# An antibody Fv at the surface of a YtkA-like domain

The starting design is an antibody Fv that sits over a short loop and the neighbouring strands of a YtkA-like domain-containing protein. All structures and effects described here are computed by a prediction model, not measured, and real binding may differ.

Target sequence: MARPMDVEITLMDGTKAFIPQDVFNRGNIPEKPEAVIGNAVKGSGSPVFRVNTSADMNGEWEFVVAQNILKFKVTYK

Starting design: VH: QVQLVQSGAEVKKPGASVKVSCKAFGYTSKNDPTHWVRQAPGQGLEWVGWINLDDGLINYAQKFQGRVTMTRDTSISTAYMELSRLRSDDTAVYYCARPLSFLRGFAIWGQGTMVTVSS VL: DIQMTQSPSSVSASVGDRVTIACRASESVINLLNWYQQRPGKAPQLLIYAANNLQSGVPSRFSGSGSGTDFTLTINSLQPEDFATYYCQQFANRTMTFGGGTKLEIK

In silico complex, binder last:
Amino acid sequence: MARPMDVEITLMDGTKAFIPQDVFNRGNIPEKPEAVIGNAVKGSGSPVFRVNTSADMNGEWEFVVAQNILKFKVTYK
Amino acid sequence: QVQLVQSGAEVKKPGASVKVSCKAFGYTSKNDPTHWVRQAPGQGLEWVGWINLDDGLINYAQKFQGRVTMTRDTSISTAYMELSRLRSDDTAVYYCARPLSFLRGFAIWGQGTMVTVSS
Amino acid sequence: DIQMTQSPSSVSASVGDRVTIACRASESVINLLNWYQQRPGKAPQLLIYAANNLQSGVPSRFSGSGSGTDFTLTINSLQPEDFATYYCQQFANRTMTFGGGTKLEIK
Repeated sequence: MARPMDVEITLMDGTKAFIPQDVFNRGNIPEKPEAVIGNAVKGSGSPVFRVNTSADMNGEWEFVVAQNILKFKVTYK
Repeated sequence: QVQLVQSGAEVKKPGASVKVSCKAFGYTSKNDPTHWVRQAPGQGLEWVGWINLDDGLINYAQKFQGRVTMTRDTSISTAYMELSRLRSDDTAVYYCARPLSFLRGFAIWGQGTMVTVSS
Repeated sequence: DIQMTQSPSSVSASVGDRVTIACRASESVINLLNWYQQRPGKAPQLLIYAANNLQSGVPSRFSGSGSGTDFTLTINSLQPEDFATYYCQQFANRTMTFGGGTKLEIK
């Protein structure tokens, strides 16, 4: 099964948010964050992500456009 | 909630450097970026760049690449902007500003720091 | 860099008037455009974020519209305290480009 991880994104304005891990485990098939985010940025995947202000998903929710992602960081637990 | 307090006015000669500080109060702001915006007398707003206090990641406007350096001291919740090789057209009020949430614009502004560059 | 063009550069109007200020981006910014008000001698204040969302504490006479490249700030029933300069700003890419500003003068 997929190893627990936090996927933190930095947006173009320097703010940070977290993509829920289940985005990278569709149908119990693990997907690499760089593949999913990379496809979205180049237009072949989802154009938006639902993100949270907190890694534990207890903050606020927002949708962000994939093209506005400056970088991301994966931290395995 | 959050207040941004900047360092005092500076007078510099051409060729010198200036370092402006921006201290945040009322918050534990590891994840929040500090933006810098300047305004020459009688002119519009010009974005300089941002630094994220958490990881030190920087993003500079192309115009300032090579002359601006942004740093931070997380122990005192302070961001710094240093501009080198000053010229008279760098005379401006320098603001720090922060968004309250991602992609929601600059809701919080410092009071501004006047930097005067004169021969 | 995405260029932001504001028009008009200045406008004179009377209390009670409806004023419109335009902002055009050189390429699509989707809806990632903010509006600021700056009174003389003061720091800018956020009015509108993401094209049409009113910032908390901003009077309802302010509204924003548009998407893509063409955006409008509207002030209904102009008040004396609205004498200020107004700036648009895009957040769509790595640069946070401001428009040149529109100075609103009250007759």

Antibody residues are labelled heavy or light and numbered sequentially along each chain.

The target segment from Met12 to Thr15 lies at the centre of the site. Heavy His35 and Trp50 hydrogen-bond to its backbone, while heavy Pro33 and Pro99 and light Arg94 and Met96 pack around it. Heavy Phe102 covers an adjoining patch that includes target Leu11. Salt bridges join heavy Asp54 and Asp55 to target Lys16, and heavy Arg104 to target Glu62.

Each design is compared with the parent sequence, the best one found up to that point.

## Around the target's central loop

The first design combines heavy W50Y with light M96W. In the parent sequence, heavy Trp50 hydrogen-bonds to the backbone of target Met12 and lies against Asp13, Gly14 and Leu70, while light Met96 touches target Met12 and Asp13.

The pair is predicted to be strongly deleterious and is dropped. The model cannot place this antibody reliably, so its contacts are unknown. A smaller ring on one side of the loop and a bulkier residue on the other could each spoil the fit.

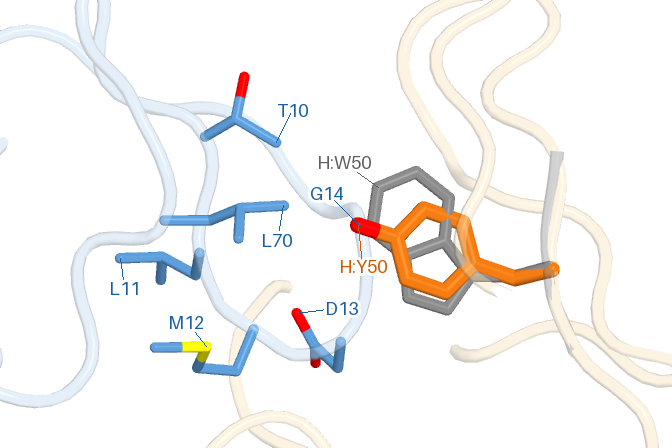
Heavy W50Y is overlaid on the parent pose near target Met12, Asp13, Gly14 and Leu70, with the old side chain gray, the new one orange and target residues blue. These views use one predicted model apiece and draw its polar contacts as dashes; the text follows the consensus of the predictions, so the two can differ.

Heavy L57D comes together with light A92E. Heavy Leu57 rests against target Lys71, and light Ala92 only grazes target Met12 and Asn68.

By the model, binding is about as likely as before, and the parent sequence stands. Heavy Asp57 forms a salt bridge with target Lys71, while light Glu92 hardly reaches the target. Heavy Asn31 gains hydrogen bonds, but heavy Trp50 loses its bond to target Met12. The gains and losses may simply cancel.

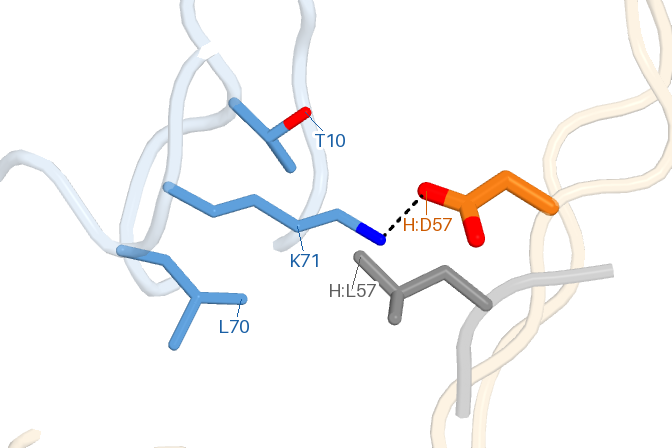
Heavy L57D is shown with target Thr10, Leu70 and Lys71.

Heavy H35R replaces the histidine that packs against target Asp13 and hydrogen-bonds to its backbone.

This design is much less likely to bind, by the model, and is set aside. No dependable pose emerges. Although arginine might seem a natural partner for aspartate, the original hydrogen bond is to the main chain, and a long side chain probably cannot reproduce its geometry.

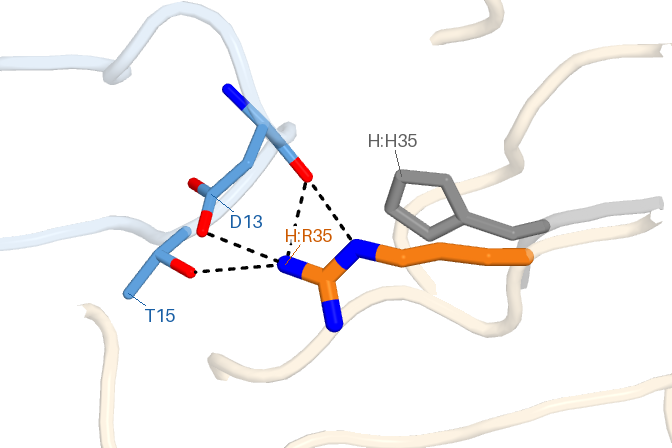
Heavy H35R is shown with target Asp13 and Thr15.

## The helical edge and the rim

Light A92F puts an aromatic ring in place of the methyl group that lies just within reach of target Met12 and Asn68.

The substitution is predicted to be beneficial and enters the parent sequence. Light Phe92 lies against Gln67 in the target's short helix, and its backbone hydrogen-bonds to target Asn68. Next door, light Phe91 now meets target Asp13, and heavy Asp54 is no longer close to the like charge of target Glu8. The larger residue probably helps seat the light-chain loop against the helix.

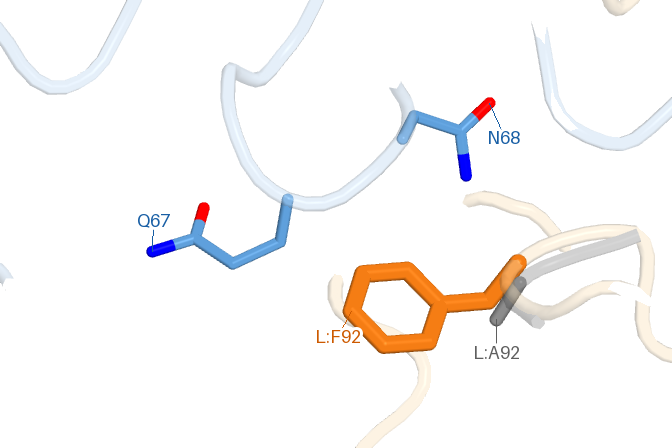
Light A92F is shown beside target Gln67 and Asn68.

Heavy K30T shortens a lysine that has only glancing contact with target Thr53.

The predicted effect is neutral, so the lysine stays. Heavy Thr30 makes no lasting contact, which suggests that this rim position contributes little.

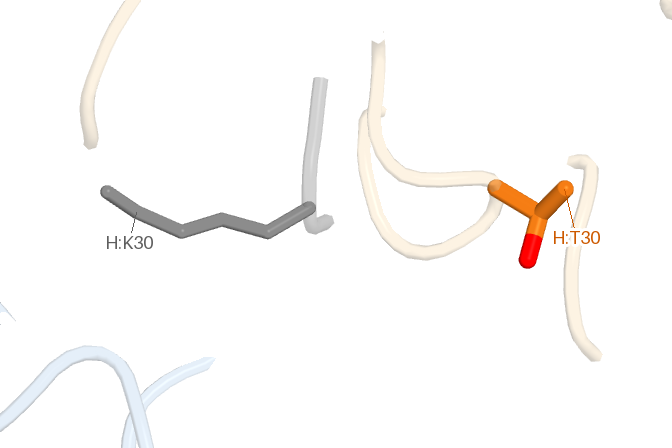
Heavy K30T is shown with the parent overlaid on the new pose and no target residue near enough to draw.

The next design pairs heavy R104T with light F91L. Heavy Arg104 forms the salt bridge to target Glu62, and light Phe91 leans on target Asp13.

The model rates the pair as deleterious, and neither substitution is kept. Heavy Thr104 has no stable partner, and heavy Leu103 loses contact with target Val64. Light Leu91 still touches target Asp13 and adds a backbone hydrogen bond to Asn68. The missing salt bridge is therefore the likelier cause, although it is not tested alone.

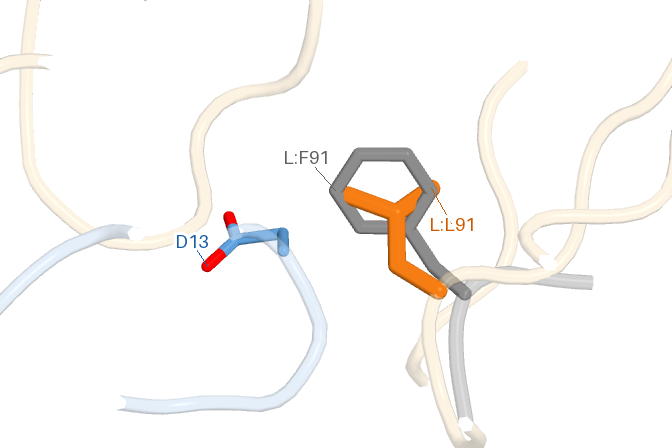
Light F91L is shown beside target Asp13.

## The cradle for Asp13, Gly14 and Thr15

Heavy H35N exchanges the histidine that contacts target Asp13 and its backbone for a smaller polar residue.

Predicted binding falls steeply, and histidine is retained. The model again finds no trustworthy placement. Since both a longer and a shorter polar side chain fare badly, the site appears to depend on the shape of the imidazole ring as well as its hydrogen bonding.

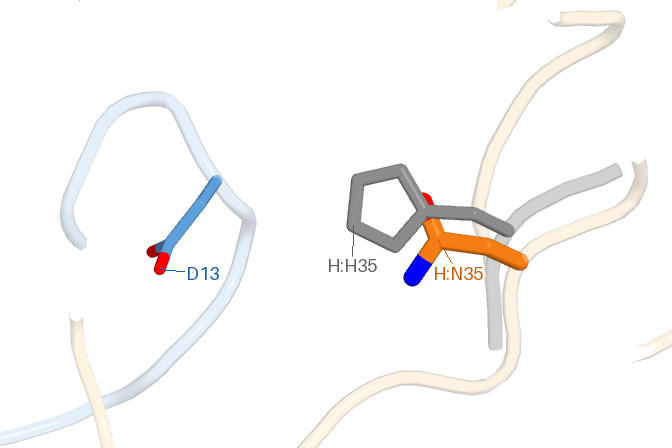
Heavy H35N is shown beside target Asp13.

Light F91T and light M96L alter two residues that both touch target Asp13, with the methionine also reaching Met12.

Together they make binding more likely, by the model, and both are carried forward. Light Leu96 keeps the contact with target Asp13, while light Thr91 only brushes the target. Heavy Phe102 gains contact with target Lys16, but hydrogen bonds from heavy Asn52 and Leu103 and the salt bridge from heavy Asp54 disappear. These contacts do not explain the gain, though reduced crowding around the loop is one possibility.

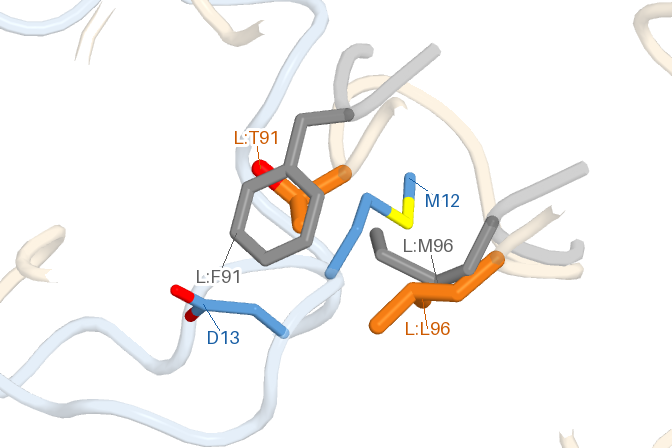
Light F91T and M96L are shown with target Met12 and Asp13.

Heavy P33E introduces a carboxylate where proline sits against target Gly14 and Thr15.

The substitution is predicted to be severely deleterious and is discarded. With no reliable pose, the reason can only be inferred. Proline offers a compact, rigid, nonpolar surface, whereas glutamate would bring a flexible, charged chain close to target Asp13.

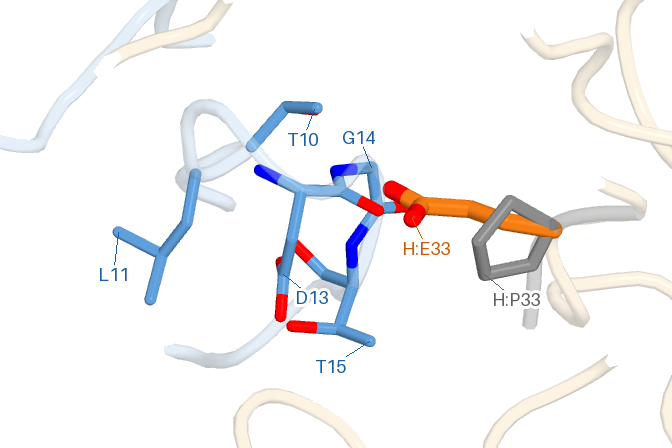
Heavy P33E is overlaid on the parent pose near target Asp13, Gly14 and Thr15.

## The CDR3 loops and their neighbours

Light F92Y adds a hydroxyl to the ring that rests on target Gln67, at a residue whose backbone bonds to target Asn68.

The model treats the change as neutral, and phenylalanine remains. Light Tyr92 keeps the backbone hydrogen bond but loses the packing against target Gln67. That particular contact therefore seems dispensable when an aromatic residue is present.

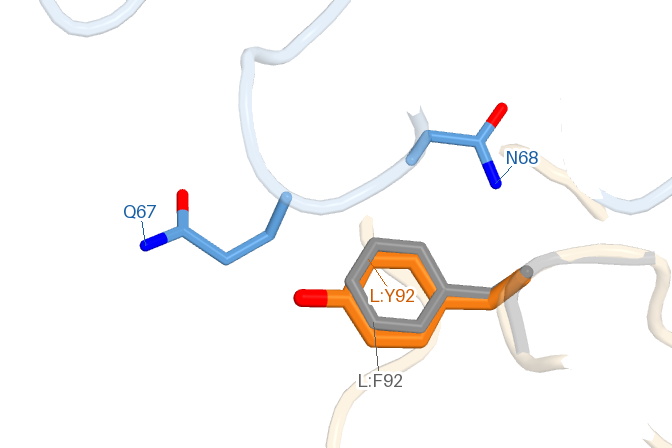
Light F92Y is shown with target Gln67 and Asn68.

Heavy N31Q is combined with heavy F102I. Heavy Asn31 touches target Lys16, and heavy Phe102 spreads across target Leu11, Thr15, Lys16, Ala17, Val51, Thr53, Glu62 and Val64.

This combination is predicted to be beneficial and becomes the parent sequence. Heavy Ile102 covers a smaller area, comprising target Leu11, Thr15, Thr53 and Glu62, and heavy Gln31 makes only marginal contact. Meanwhile, heavy Asn52 regains its hydrogen bond to the backbone of target Gly14, and heavy Asp54 its salt bridge to target Lys16. A smaller side chain at heavy 102 may let these polar groups settle into place, but either substitution could be responsible.

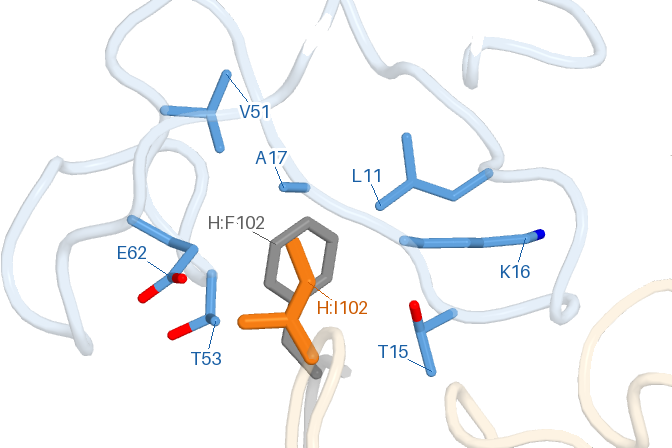
Heavy F102I is shown over the target patch that includes Leu11, Thr15, Thr53 and Glu62.

Heavy W50I and heavy L103F come next. The tryptophan bonds to the backbone of target Met12 and covers Asp13, Gly14 and Leu70, while the leucine touches target Leu11.

The design is less likely to bind, by the model, and is not adopted. Heavy Phe103 reaches target Leu11, Glu62, Phe63 and Val64, but heavy Ile50 scarcely meets the central loop. Heavy Asp55 gains a salt bridge to target Lys71 as heavy Asp54 loses its own to target Lys16. Losing the indole's packing and hydrogen bond plausibly outweighs the added contacts.

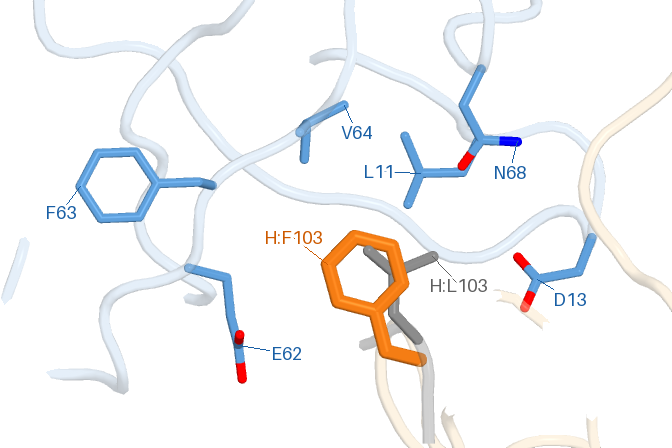
Heavy L103F is shown with target residues including Leu11, Glu62, Phe63 and Val64.

Heavy I102L moves the branch point of the side chain that lies on target Leu11, Thr15, Thr53 and Glu62.

Predicted binding is essentially unchanged, so isoleucine stays. Heavy Leu102 keeps those contacts and adds target Ala17. The patch seems to accept either aliphatic shape.

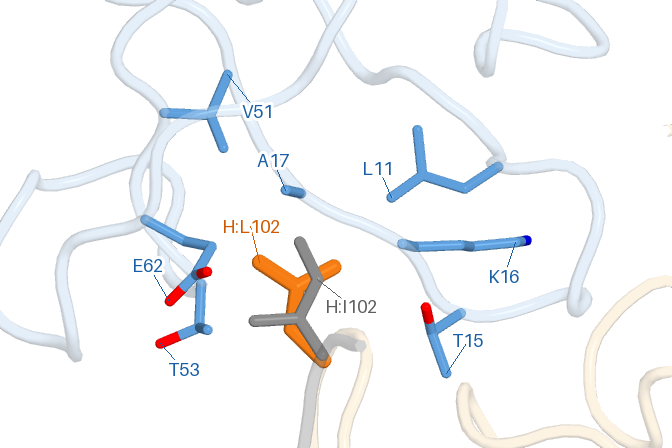
Heavy I102L is shown with target residues including Leu11, Thr15, Ala17, Thr53 and Glu62.

Heavy P33L is paired with light F92D. The proline sits against target Gly14 and Thr15, and the phenylalanine contacts target Gln67 while bonding through its backbone to Asn68.

The model predicts a strongly deleterious effect, and the parent sequence is unchanged. Heavy Leu33 touches the same residues as proline, and heavy Gln31 even gains contacts. Light Asp92 keeps the backbone bond but leaves target Gln67, as tyrosine does at no apparent cost. Contacts thus explain little here. The loss of proline's rigidity, the exchange of a ring for a charge, or both may account for the drop.

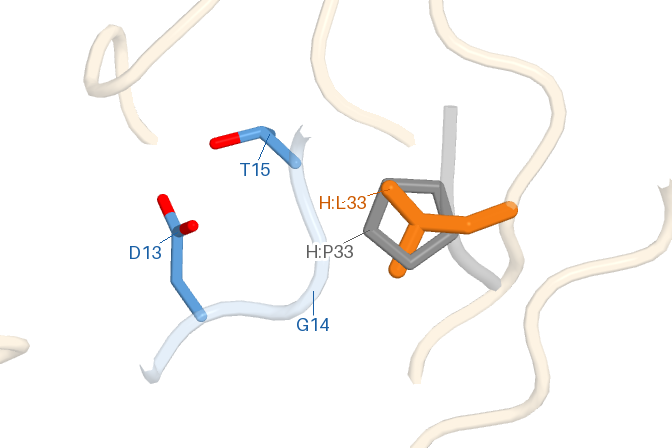
Heavy P33L is shown with target Asp13, Gly14 and Thr15.

Heavy I102Y is made alongside light N93I. Heavy Ile102 occupies the patch formed by target Leu11, Thr15, Thr53 and Glu62, whereas light Asn93 only skims target Met12.

Binding becomes far less likely, by the model, and both substitutions are rejected. Heavy Tyr102 leaves target Thr15 and Thr53, lies against Leu11, Glu62 and Val64, and hydrogen-bonds to the backbone of Phe63. Light Ile93 remains peripheral. The displaced tyrosine suggests a poor fit for a long ring with a polar tip, although an effect of isoleucine on the light-chain loop cannot be excluded.

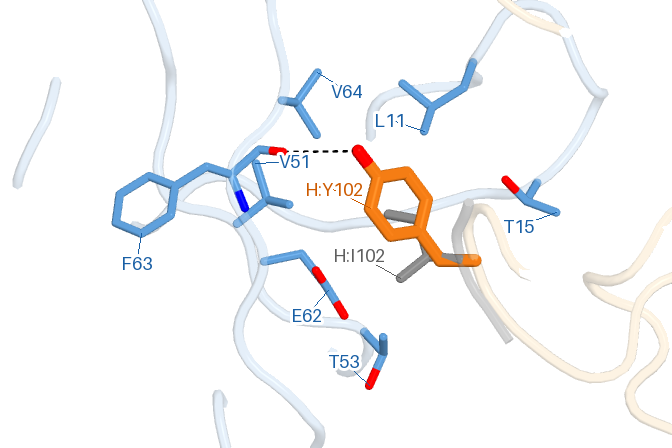
Heavy I102Y is shown with target residues including Leu11, Glu62, Phe63 and Val64.

## The interface as a whole

The best design carries heavy N31Q and F102I with light F91T, A92F and M96L. By the model, it is far more likely to bind than the starting design, and its interface is predicted with confidence.

Final design: VH: QVQLVQSGAEVKKPGASVKVSCKAFGYTSKQDPTHWVRQAPGQGLEWVGWINLDDGLINYAQKFQGRVTMTRDTSISTAYMELSRLRSDDTAVYYCARPLSILRGFAIWGQGTMVTVSS VL: DIQMTQSPSSVSASVGDRVTIACRASESVINLLNWYQQRPGKAPQLLIYAANNLQSGVPSRFSGSGSGTDFTLTINSLQPEDFATYYCQQTFNRTLTFGGGTKLEIK

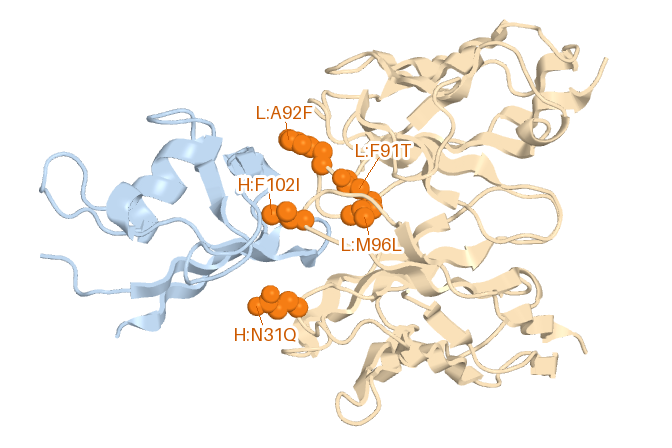
The final complex is shown with the target pale blue, the antibody pale orange and the side chains that differ from the start as orange spheres.

The predictions favor a binder that closely fits the target's backbone from Met12 to Thr15, using proline at heavy 33, histidine at heavy 35 and tryptophan at heavy 50. Single substitutions support the first two, while the case for tryptophan rests on paired changes. Around this core, the favored design has acidic residues at heavy 54 and 55 facing target Lys16, and arginine at heavy 104 facing target Glu62.

The model also prefers an aromatic residue at light 92, beside the target's helix. With less certainty about individual contributions, it favors a medium-sized aliphatic residue at heavy 102, and threonine at light 91 together with leucine at light 96 near target Asp13. The predictions argue against introducing charge at heavy 33 or 35, shrinking heavy 35 or 50, and probably placing tyrosine at heavy 102. Added contacts alone are a poor guide on this surface, where preserving the fit around the central loop appears to matter more.